Mutations in an antibody Fv modelled against an allophanate hydrolase-related protein

Target, an allophanate hydrolase-related protein from Actinomycetes (possibly one domain of it): MGVFTQRGSSPVPPFASVTDATFLGPVRTAPRYRFWSFRDEFPGLEAVDADGWSVPGELYAVSYVVLRDRLLPLEPPELELSVIELADGSGSLSMRVRANVLAGAVEIRHPDGWLGHLAARNGS

Starting Fv: VH: EVQLVESGGGVVQPGGSLRLSCAASGFDFSNYHMSWIRQAPGKGLEWVSGINWKGNITYYRDSVKGRFTISRDNSRKTLYLQMNSLRAEDTAVYYCARVVSGWMGSGYFSYWGQGTTVTVSS VL: DIVMTQTPLSLPVTPGEPASISCRSNQDQSGSILFLSLEWYLQKPGQSPRLLIYKVFIRASGVPDRFSGSGAGTDFTLRISRVEAEDVGVYYCMQSDLGLFTFGQGTKVDIK

Backbone model:
């Protein structure tokens, strides 16, 4: 199954091709999402009807067992597993924000997504 | 200000028990996974145990499985480590650490307490 | 199981000079880790560890820009562009998988 991560335009991780996951390439969401930072610790997608954009990320193929046992157990309380729409119109699993969690979140607008946002925070 | 304060360390004989506590303040404790890390005298860091934000998923290094139990009380903002059947090799400074983990199963320790010392000696 | 190997284990430095610490993971041989993440921590004498770098290259808040991280594959490097006396201590790399965390052996950085 396809799983979308919000890592932006990061290079292919060397471990994406190990037995537990296959890197399928960089992708973008459909232009129906906003992207939020929670304390600069992790991001989340918000599905919206207006004022959304195509958030950059990465697509991985994983088994249900890997998703259940290795990816989900450490997810934070602000996020939940959901189906998102990719730019090509296909669906993918990803983590979306839960209701009523955005009060302390900061919107990410960096064109390179999450890691671009973090790098710009540290750079001059 | 984020604070993590460990307590409950002491001197105990092999086979004995201790319960460590870590009091958290300055952040929303229930939003974070937590871990215990230890450091034997003159040695490096060694992760011991972890627990998710909700408290329903726990992890242990193999050498402590069955002897140590991690738990948390989110209403009291406190992390615990119950250590039973203690051995000399469990002698260490024990640190409480706040875990930042996001989607995709990775994590890191964003803040560490000052540590509490456990000595297991005859 | 992840094994993290640091080199060197002891690193005498001269203030003002650059320094580098290497960390190697067996992660690609184990087949266990899905996504690259590597952290660096510093433990100054008599202190608790503190986070320096996360996700290979992102500096933690308050960490001076003379510290930088890099890596590819299973080989990672922490660089200090100009060492200062306050940089002495033990540096640890770390990776995580399946909710388990593994540290390298540590690199002790001392002034010559």
């Amino acid at each position: 199954m396809g799983v979308f991560t919000q890592r932006g335009s990061s290079p292919v991780p060397p471990f994406a091709s190990v037995t537990d996951a296959t890197f399928l390439g960089p992708v973008r969401t459909a232009p129906r999402y906003r992207f939020w930072s929670f304390r600069d610790e992790f991001p989340g997608l918000e599905a919206v009807d207006a004022d959304g954009w195509s958030v950059p990320g990465e697509l991985y193929a994983v088994s249900y067992v890997v998703l259940r046992d290795r990816l989900l157990p450490l997810e934070p309380p602000e996020l939940e597993l959901s189906v998102i729409e990719l730019a090509d119109g296909s669906g993918s699993l990803s983590m979306r924000v839960r209701a009523n969690v955005l009060a302390g979140a900061v919107e990410i607008r960096h064109p390179d997504g999450w890691l671009g946002h973090l790098a710009a925070r540290n750079g001059s | 200000e984020v604070q993590l304060v460990e307590s409950g360390g002491g001197v105990v004989q092999p086979g004995g028990s201790l319960r460590l506590s870590c009091a958290a303040s300055g952040f929303d404790f229930s939003n974070y996974h937590m871990s215990w890390i230890r450091q034997a005298p003159g040695k490096g860091l060694e992760w011991v145990s972890g627990i998710n934000w909700k408290g329903n998923i726990t992890y242990y290094r193999d050498s402590v499985k069955g002897r140590f139990t991690i738990s948390r009380d989110n209403s009291r903002k406190t992390l615990y480590l119950q250590m039973n059947s203690l051995r000399a090799e469990d002698t260490a400074v024990y640190y409480c650490a706040r875990v930042v983990s996001g989607w995709m199963g990775s994590g890191y320790f964003s803040y560490w307490g000052q540590g509490t010392t456990v000595t297991v000696s005859s | 199981d992840i094994v993290m190997t640091q080199t060197p284990l002891s690193l005498p430095v001269t203030p003002g000079e650059p320094a580098s610490i290497s960390c190697r993971s067996n992660q690609d041989q184990s087949g266990s880790i899905l996504f690259l993440s590597l952290e660096w921590y510093l433990q100054k004498p008599g202190q608790s560890p503190r986070l320096l770098i996360y996700k290979v290259f992102i500096r933690a808040s308050g960490v001076p820009d003379r510290f930088s991280g890099s890596g590819a594959g299973t080989d990672f490097t922490l660089r200090i562009s100009r060492v200062e006396a306050e940089d002495v201590g033990v540096y640890y790399c770390m990776q995580s998988d399946l909710g388990l965390f593994t540290f390298g052996q540590g690199t002790k950085v001392d002034i010559k």

Residues prefixed HC or LC belong to the antibody's heavy or light chain, and all others to the target. Numbering is sequential along each chain. All structures are computed, and every outcome rests on a prediction of the interface, not a measurement.

The site centres on a helical stretch containing R70, L71, P73 and L74, and the loop from E75 to E78. In the starting model, the heavy-chain loops cover L74 and this loop and reach R39, E41 and the strand bearing V3 and T5. The light chain meets R70, L71, F15 and Y60, as well as the C-terminal helix from L118 to N122. The starting Fv is the first running best.

1. HC M104S ranks lower than the running best. The methionine, in CDR-H3, lies against V3, T5 and L71, while its backbone hydrogen-bonds to E75. Serine is probably too short and polar to fill this largely hydrophobic space, although the mutant has no reliable pose to confirm it.

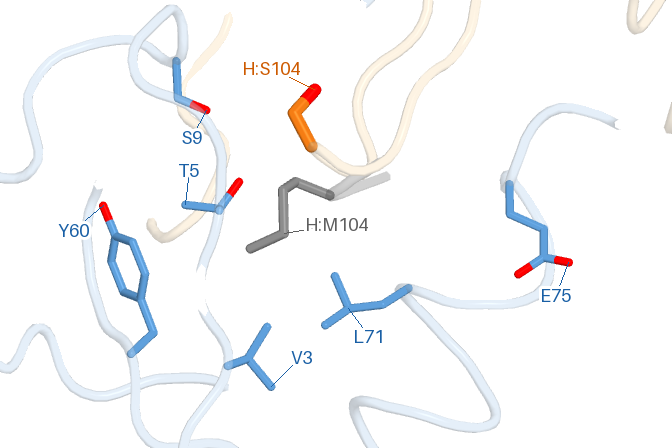
HC M104S near target V3, T5, L71 and E75, with the old side chain in gray, the new one in orange and target residues in blue. Throughout, dashed lines are the polar contacts of just the one model drawn; the text goes by what most predictions agree on, which may be fewer bonds.

2. With HC G102I and LC L34F, predicted affinity falls. HC G102 only grazes F42, L74, E75 and P76, whereas LC L34 rests on D20, A21, V66 and L71. Either larger side chain could crowd the interface, but the mutant cannot be placed with confidence and the two effects cannot be separated.

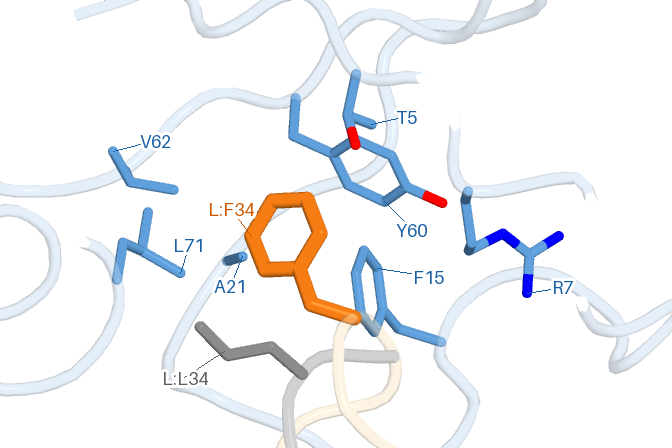
LC L34F with target F15, A21, Y60 and L71.

3. The combination of LC G31S, I33P, Y54T and R59K ranks about level with the running best. The pose shifts, and LC P33 settles against F15 and Y60 with a backbone hydrogen bond to R7, while LC S31 remains peripheral. LC T54 gives up the tyrosine's contacts with L118 and R121, and LC K59 lets go of N122. Gains in CDR-L1 may offset losses at the C-terminal helix. The mutations are not kept.

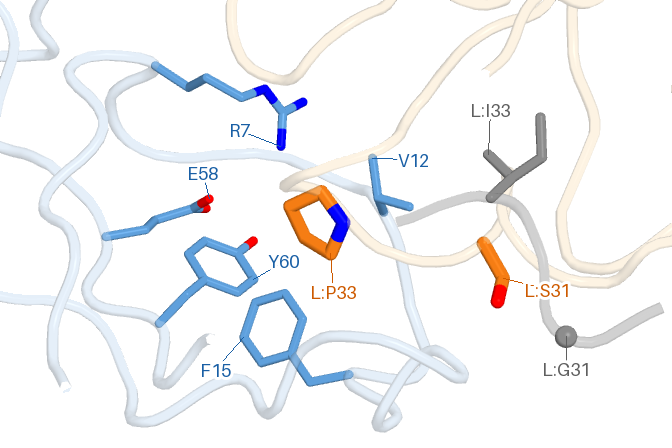
LC I33P and G31S near target R7, F15 and Y60, with the old binder laid onto the new pose.

4. HC W53N is predicted to bind far more weakly. This CDR-H2 tryptophan lies on P77 and hydrogen-bonds to the E75 backbone. Asparagine can also donate a hydrogen bond, but lacks the reach and the broad ring that suits a proline surface. That is a plausible cause, though the mutant's pose is uncertain.

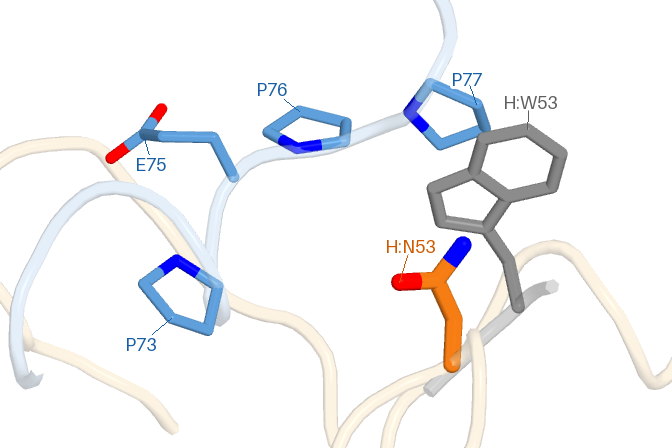
HC W53N beside target P73, E75, P76 and P77.

5. LC I58F leaves predicted affinity essentially unchanged. In CDR-L2, the phenylalanine preserves the contact with L118 and adds N122, and LC F57 reaches P11. However, the LC R59 backbone loses its hydrogen bond to R121. The extra bulk appears to be tolerated without benefit, and isoleucine stays.

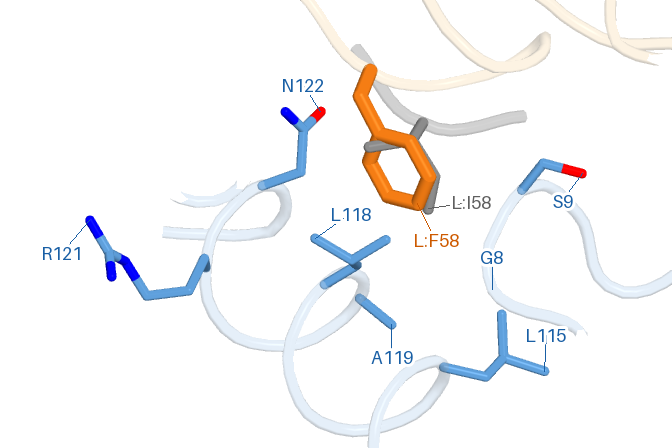
LC I58F with target L118, A119, R121 and N122.

6. The mutant carrying HC W103T and LC I33E comes out ahead in the prediction and becomes the running best. The tryptophan's extensive contacts with V3 to Q6, E75, S94 and M95 disappear, and the threonine finds no stable partner. In a shifted pose, the LC E33 backbone hydrogen-bonds to E58, HC N52 bonds to the P73 backbone, and HC M104 meets Y60 but loses its bond to E75. These contacts do not readily explain the gain. Removing the large ring may let the Fv settle differently, but neither mutation is tested alone.

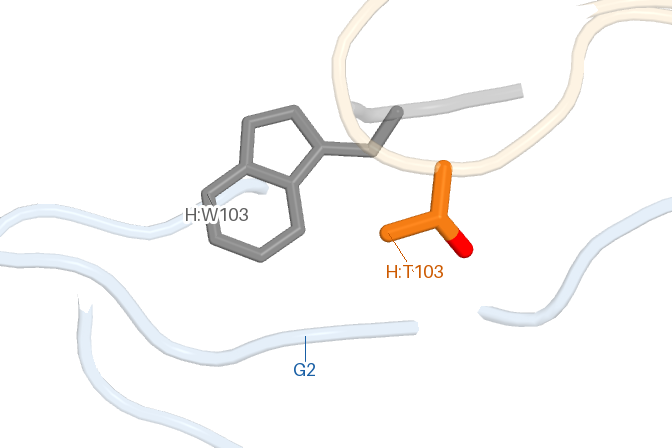
HC W103T near target G2, with the old binder laid onto the new pose.

7. Predicted affinity rises with LC L98F, which is carried forward. The CDR-L3 leucine lies against R70 alone, while phenylalanine extends to D20 and L71 as well. The larger ring probably covers more of the helix's nonpolar surface. The gain comes despite the loss of the salt bridge between HC R98 and E41.

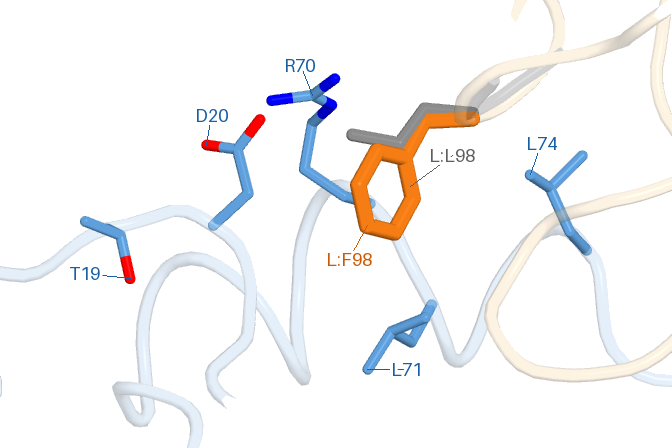
LC L98F with target D20, R70, L71 and L74.

8. HC H33N and G105S, together with LC E33L and F35S, rank higher and give a new running best. The pose moves again. LC L33 lies against A21, Y60 and L71, a hydrophobic patch that should suit leucine better than glutamate, and LC S35 hydrogen-bonds to R7, replacing a ring that made little contact. HC N33 retains the bond to the L74 backbone, and HC S105 just brushes E75. Elsewhere, HC T103 engages P43 and the HC R98 salt bridge returns, while LC S32 leaves F23 and E58. The credit belongs to the set as a whole.

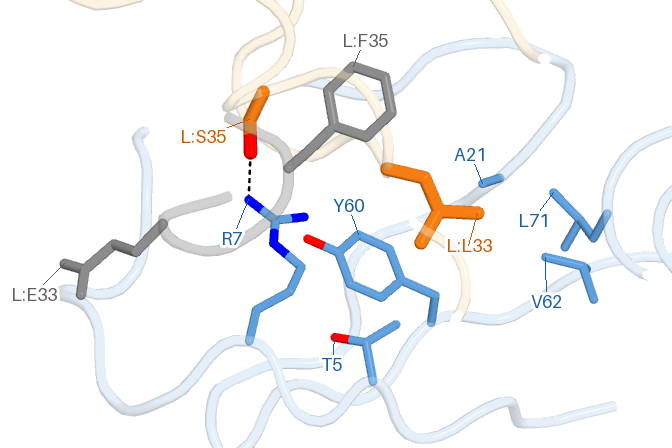
LC E33L and F35S near target R7, A21, Y60 and L71, with the old binder laid onto the new pose.

9. LC S30I makes no appreciable difference to the ranking and is not retained. The serine is barely in contact with P13 and A16, whereas isoleucine rests on A21. Nearby CDR-L1 residues gain F15 and V18, but LC L33 loses L71, LC L36 loses L115, and HC N52 loses its bond to P73. Contacts seem to be traded without net gain.

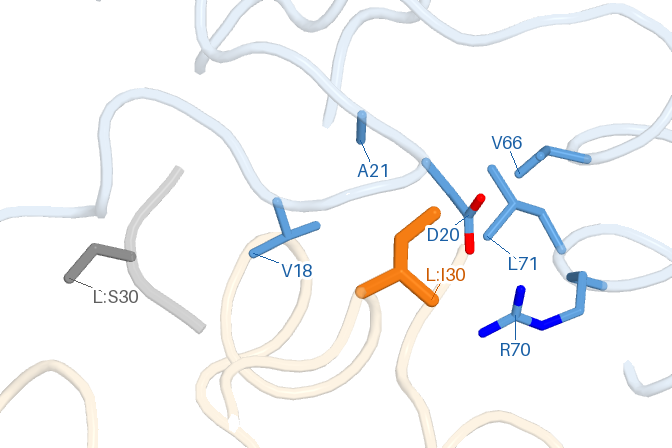
LC S30I with target V18, D20 and A21, with the old binder laid onto the new pose.

10. HC T103W with LC L33I, S35F and F98L, all returns to starting residues, comes out behind in the prediction. In the altered pose, the tryptophan spreads over F4, T5, F35, P43, L45 and M95, and LC I33 occupies the same patch as leucine. However, hydrogen bonds from HC T103 to P43, HC N52 to P73 and LC S35 to R7 are gone, and LC L98 retreats from L71 and L74 to R70. The result agrees with mutant 7, though it cannot be assigned to one position.

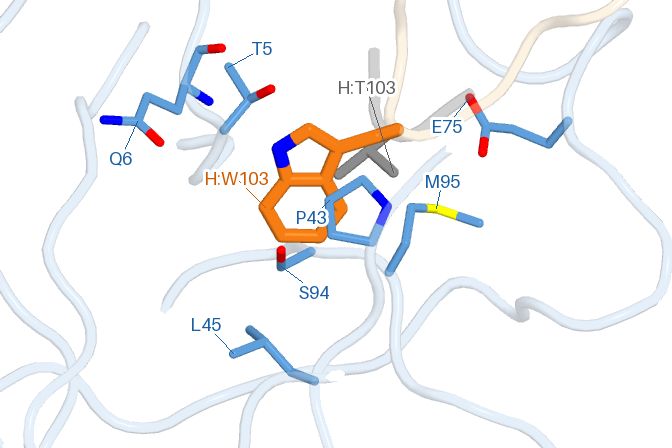
HC T103W with target T5, P43, L45 and M95.

11. HC Y32H is about as likely to bind as the running best, by the model. The CDR-H1 tyrosine hydrogen-bonds to R39 and E41, which histidine only skims, and HC R98 now lies near the like-charged R39. These bonds apparently contribute little, perhaps because water competes for the charged groups. Tyrosine stays.

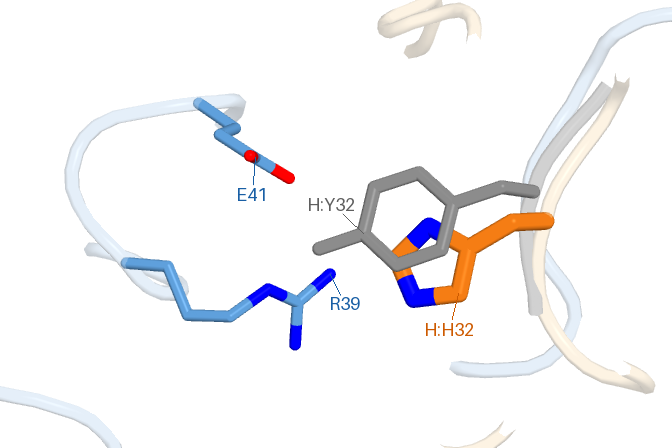
HC Y32H with target R39 and E41.

12. For LC R59K alone, predicted affinity holds steady. The arginine rests on N122 and forms hydrogen bonds with it, while lysine scarcely reaches it. In keeping with mutant 3, this contact at the end of the helix seems dispensable. The running best is unchanged.

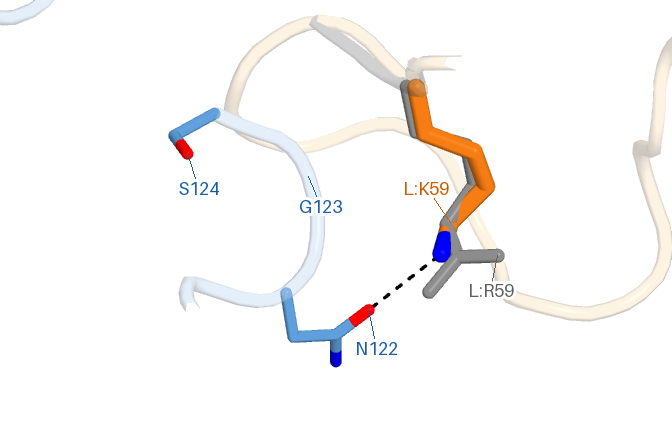
LC R59K beside target N122, G123 and S124.

13. HC W53Q with HC Y59F ranks much lower. Glutamine still touches P77 but does not bond to the E75 backbone, and HC F59 lies on L74 as the tyrosine did. HC N33 and HC N52 also lose their bonds to the backbone of L74 and P73. Given mutant 4, loss of the tryptophan is the likelier cause, and its ring may help hold the neighbouring bonds in register.

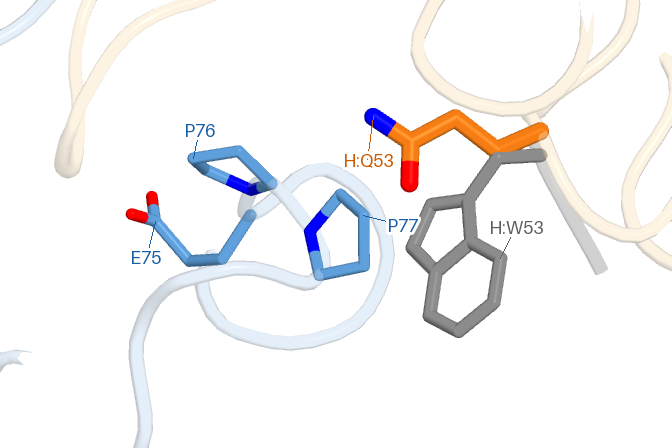
HC W53Q with target E75, P76 and P77.

14. LC D28E is predicted to bind more weakly. The aspartate only grazes V18, and the longer glutamate only grazes F15 and S17, with the same charge. The contacts offer no explanation for the decline.

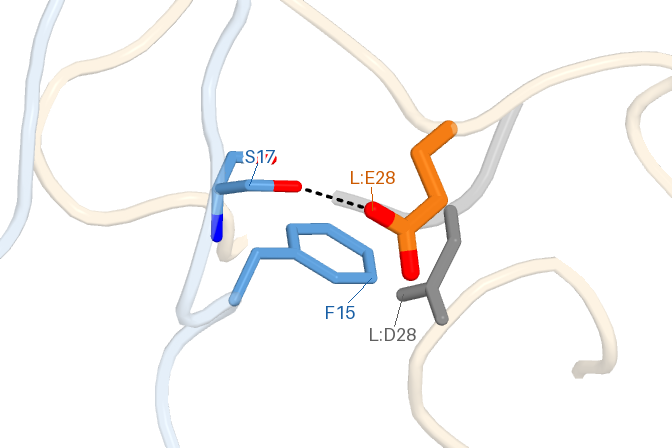
LC D28E near target F15 and S17.

15. Predicted affinity falls sharply with HC V100I and T103K plus LC S35T and G99E. HC K103 gains hydrogen bonds to T5, S94 and M95, LC E99 forms a salt bridge with R70, and HC I100 stays on E41. Meanwhile, LC T35 fails to hold R7, LC F98 loses L74, and LC L36 loses L115. The new polar contacts may not repay the cost of burying charges and disturbing the packing, but no single cause is isolated.

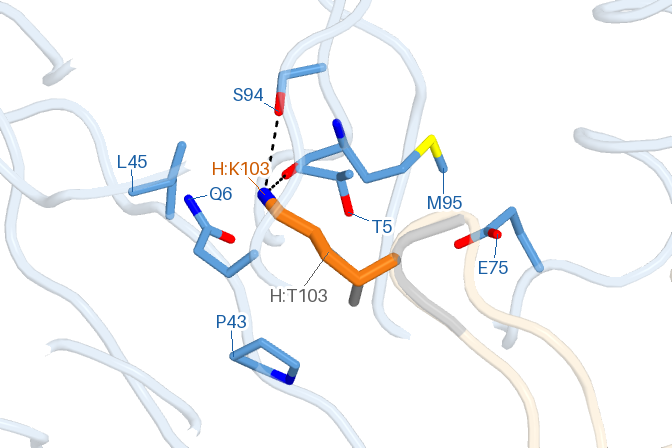
HC T103K with target T5, E75, S94 and M95.

16. HC Y32W with LC G99R is much less likely to bind, by the model. The tryptophan lies against R39 and E41 without the tyrosine's hydrogen bonds, and the new arginine sits close to R70, where repulsion is expected. HC N52 also loses its bond to P73. Because mutant 11 tolerates loss of the tyrosine's bonds, suspicion falls on the larger ring or on LC R99. Opposite charges at LC 99 both occur in much lower-ranked mutants, so limited room may matter as well as charge.

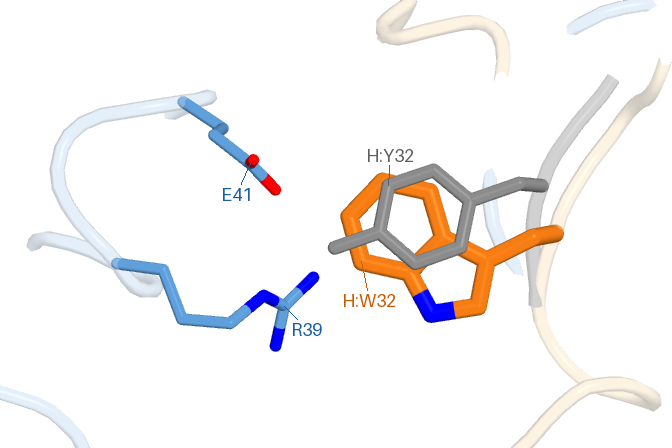
HC Y32W with target R39 and E41.

17. LC D28L, S32I, D97E and F98V together come out far behind in the prediction. LC L28 remains marginal, LC I32 moves from the serine's place on V18 to L71, and LC E97 keeps the salt bridge with R70. LC V98 touches R70 in place of L71 and L74, and LC L36 leaves R7 and L115. Losing the phenylalanine probably contributes, in line with mutants 7 and 10, although the other mutations may share the cost.

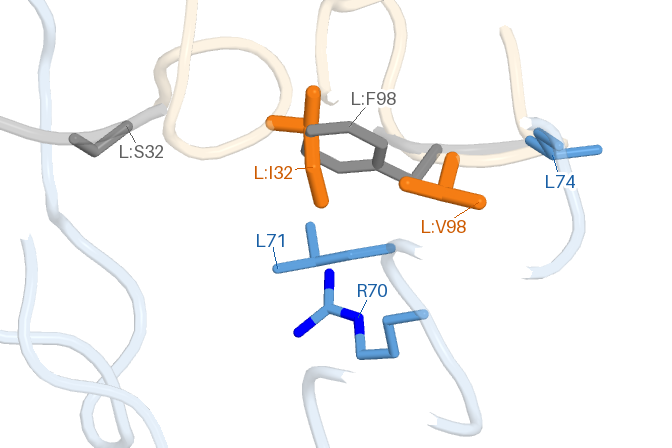
LC S32I and F98V near target R70, L71 and L74, with the old binder laid onto the new pose.

The best design overall is mutant 8, which differs from the start by HC H33N, W103T and G105S and LC I33L, F35S and L98F. It ranks far higher than the starting Fv, and its interface is predicted with confidence.

Final Fv: VH: EVQLVESGGGVVQPGGSLRLSCAASGFDFSNYNMSWIRQAPGKGLEWVSGINWKGNITYYRDSVKGRFTISRDNSRKTLYLQMNSLRAEDTAVYYCARVVSGTMSSGYFSYWGQGTTVTVSS VL: DIVMTQTPLSLPVTPGEPASISCRSNQDQSGSLLSLSLEWYLQKPGQSPRLLIYKVFIRASGVPDRFSGSGAGTDFTLRISRVEAEDVGVYYCMQSDFGLFTFGQGTKVDIK

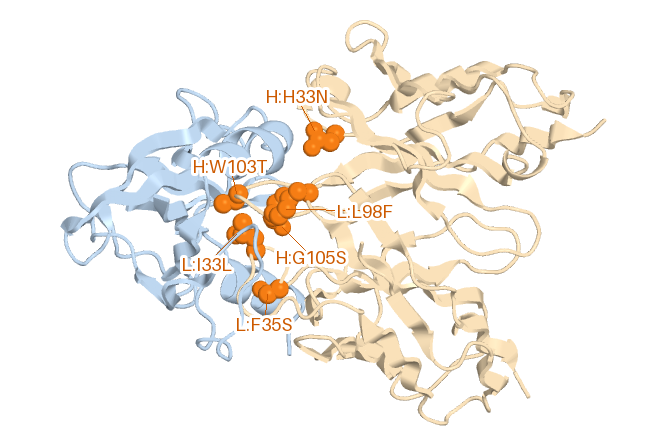
The final complex, with the target in pale blue, the binder in pale orange and side chains that differ from the start as orange spheres.

The predictions favor a binder that covers the nonpolar surface around L71, L74 and P77 and hydrogen-bonds to the target backbone from P73 to E75. Single mutations give the clearest support to tryptophan at HC 53 against P77, methionine over a small polar residue at HC 104 near V3 and L71, and phenylalanine at LC 98 against the helix. Leucine at LC 33 on A21, Y60 and L71, serine at LC 35 by R7, and threonine at HC 103 by P43 are favored only in combination. The best model also has asparagines at HC 33 and HC 52 bonding to the target backbone, and salt bridges from HC R98 to E41 and LC D97 to R70, whose individual worth is untested.

The substitutions tried at LC 30, 58 and 59, and histidine at HC 32, make little predicted difference. The predictions disfavor amide side chains at HC 53, glutamate at LC 28 and, less certainly, aliphatic replacements for LC F98, a charged side chain in place of LC G99, and added bulk at HC 102 or LC 34. Additional contacts alone do not reliably raise predicted affinity, particularly when they come at the expense of those along L71 to P77.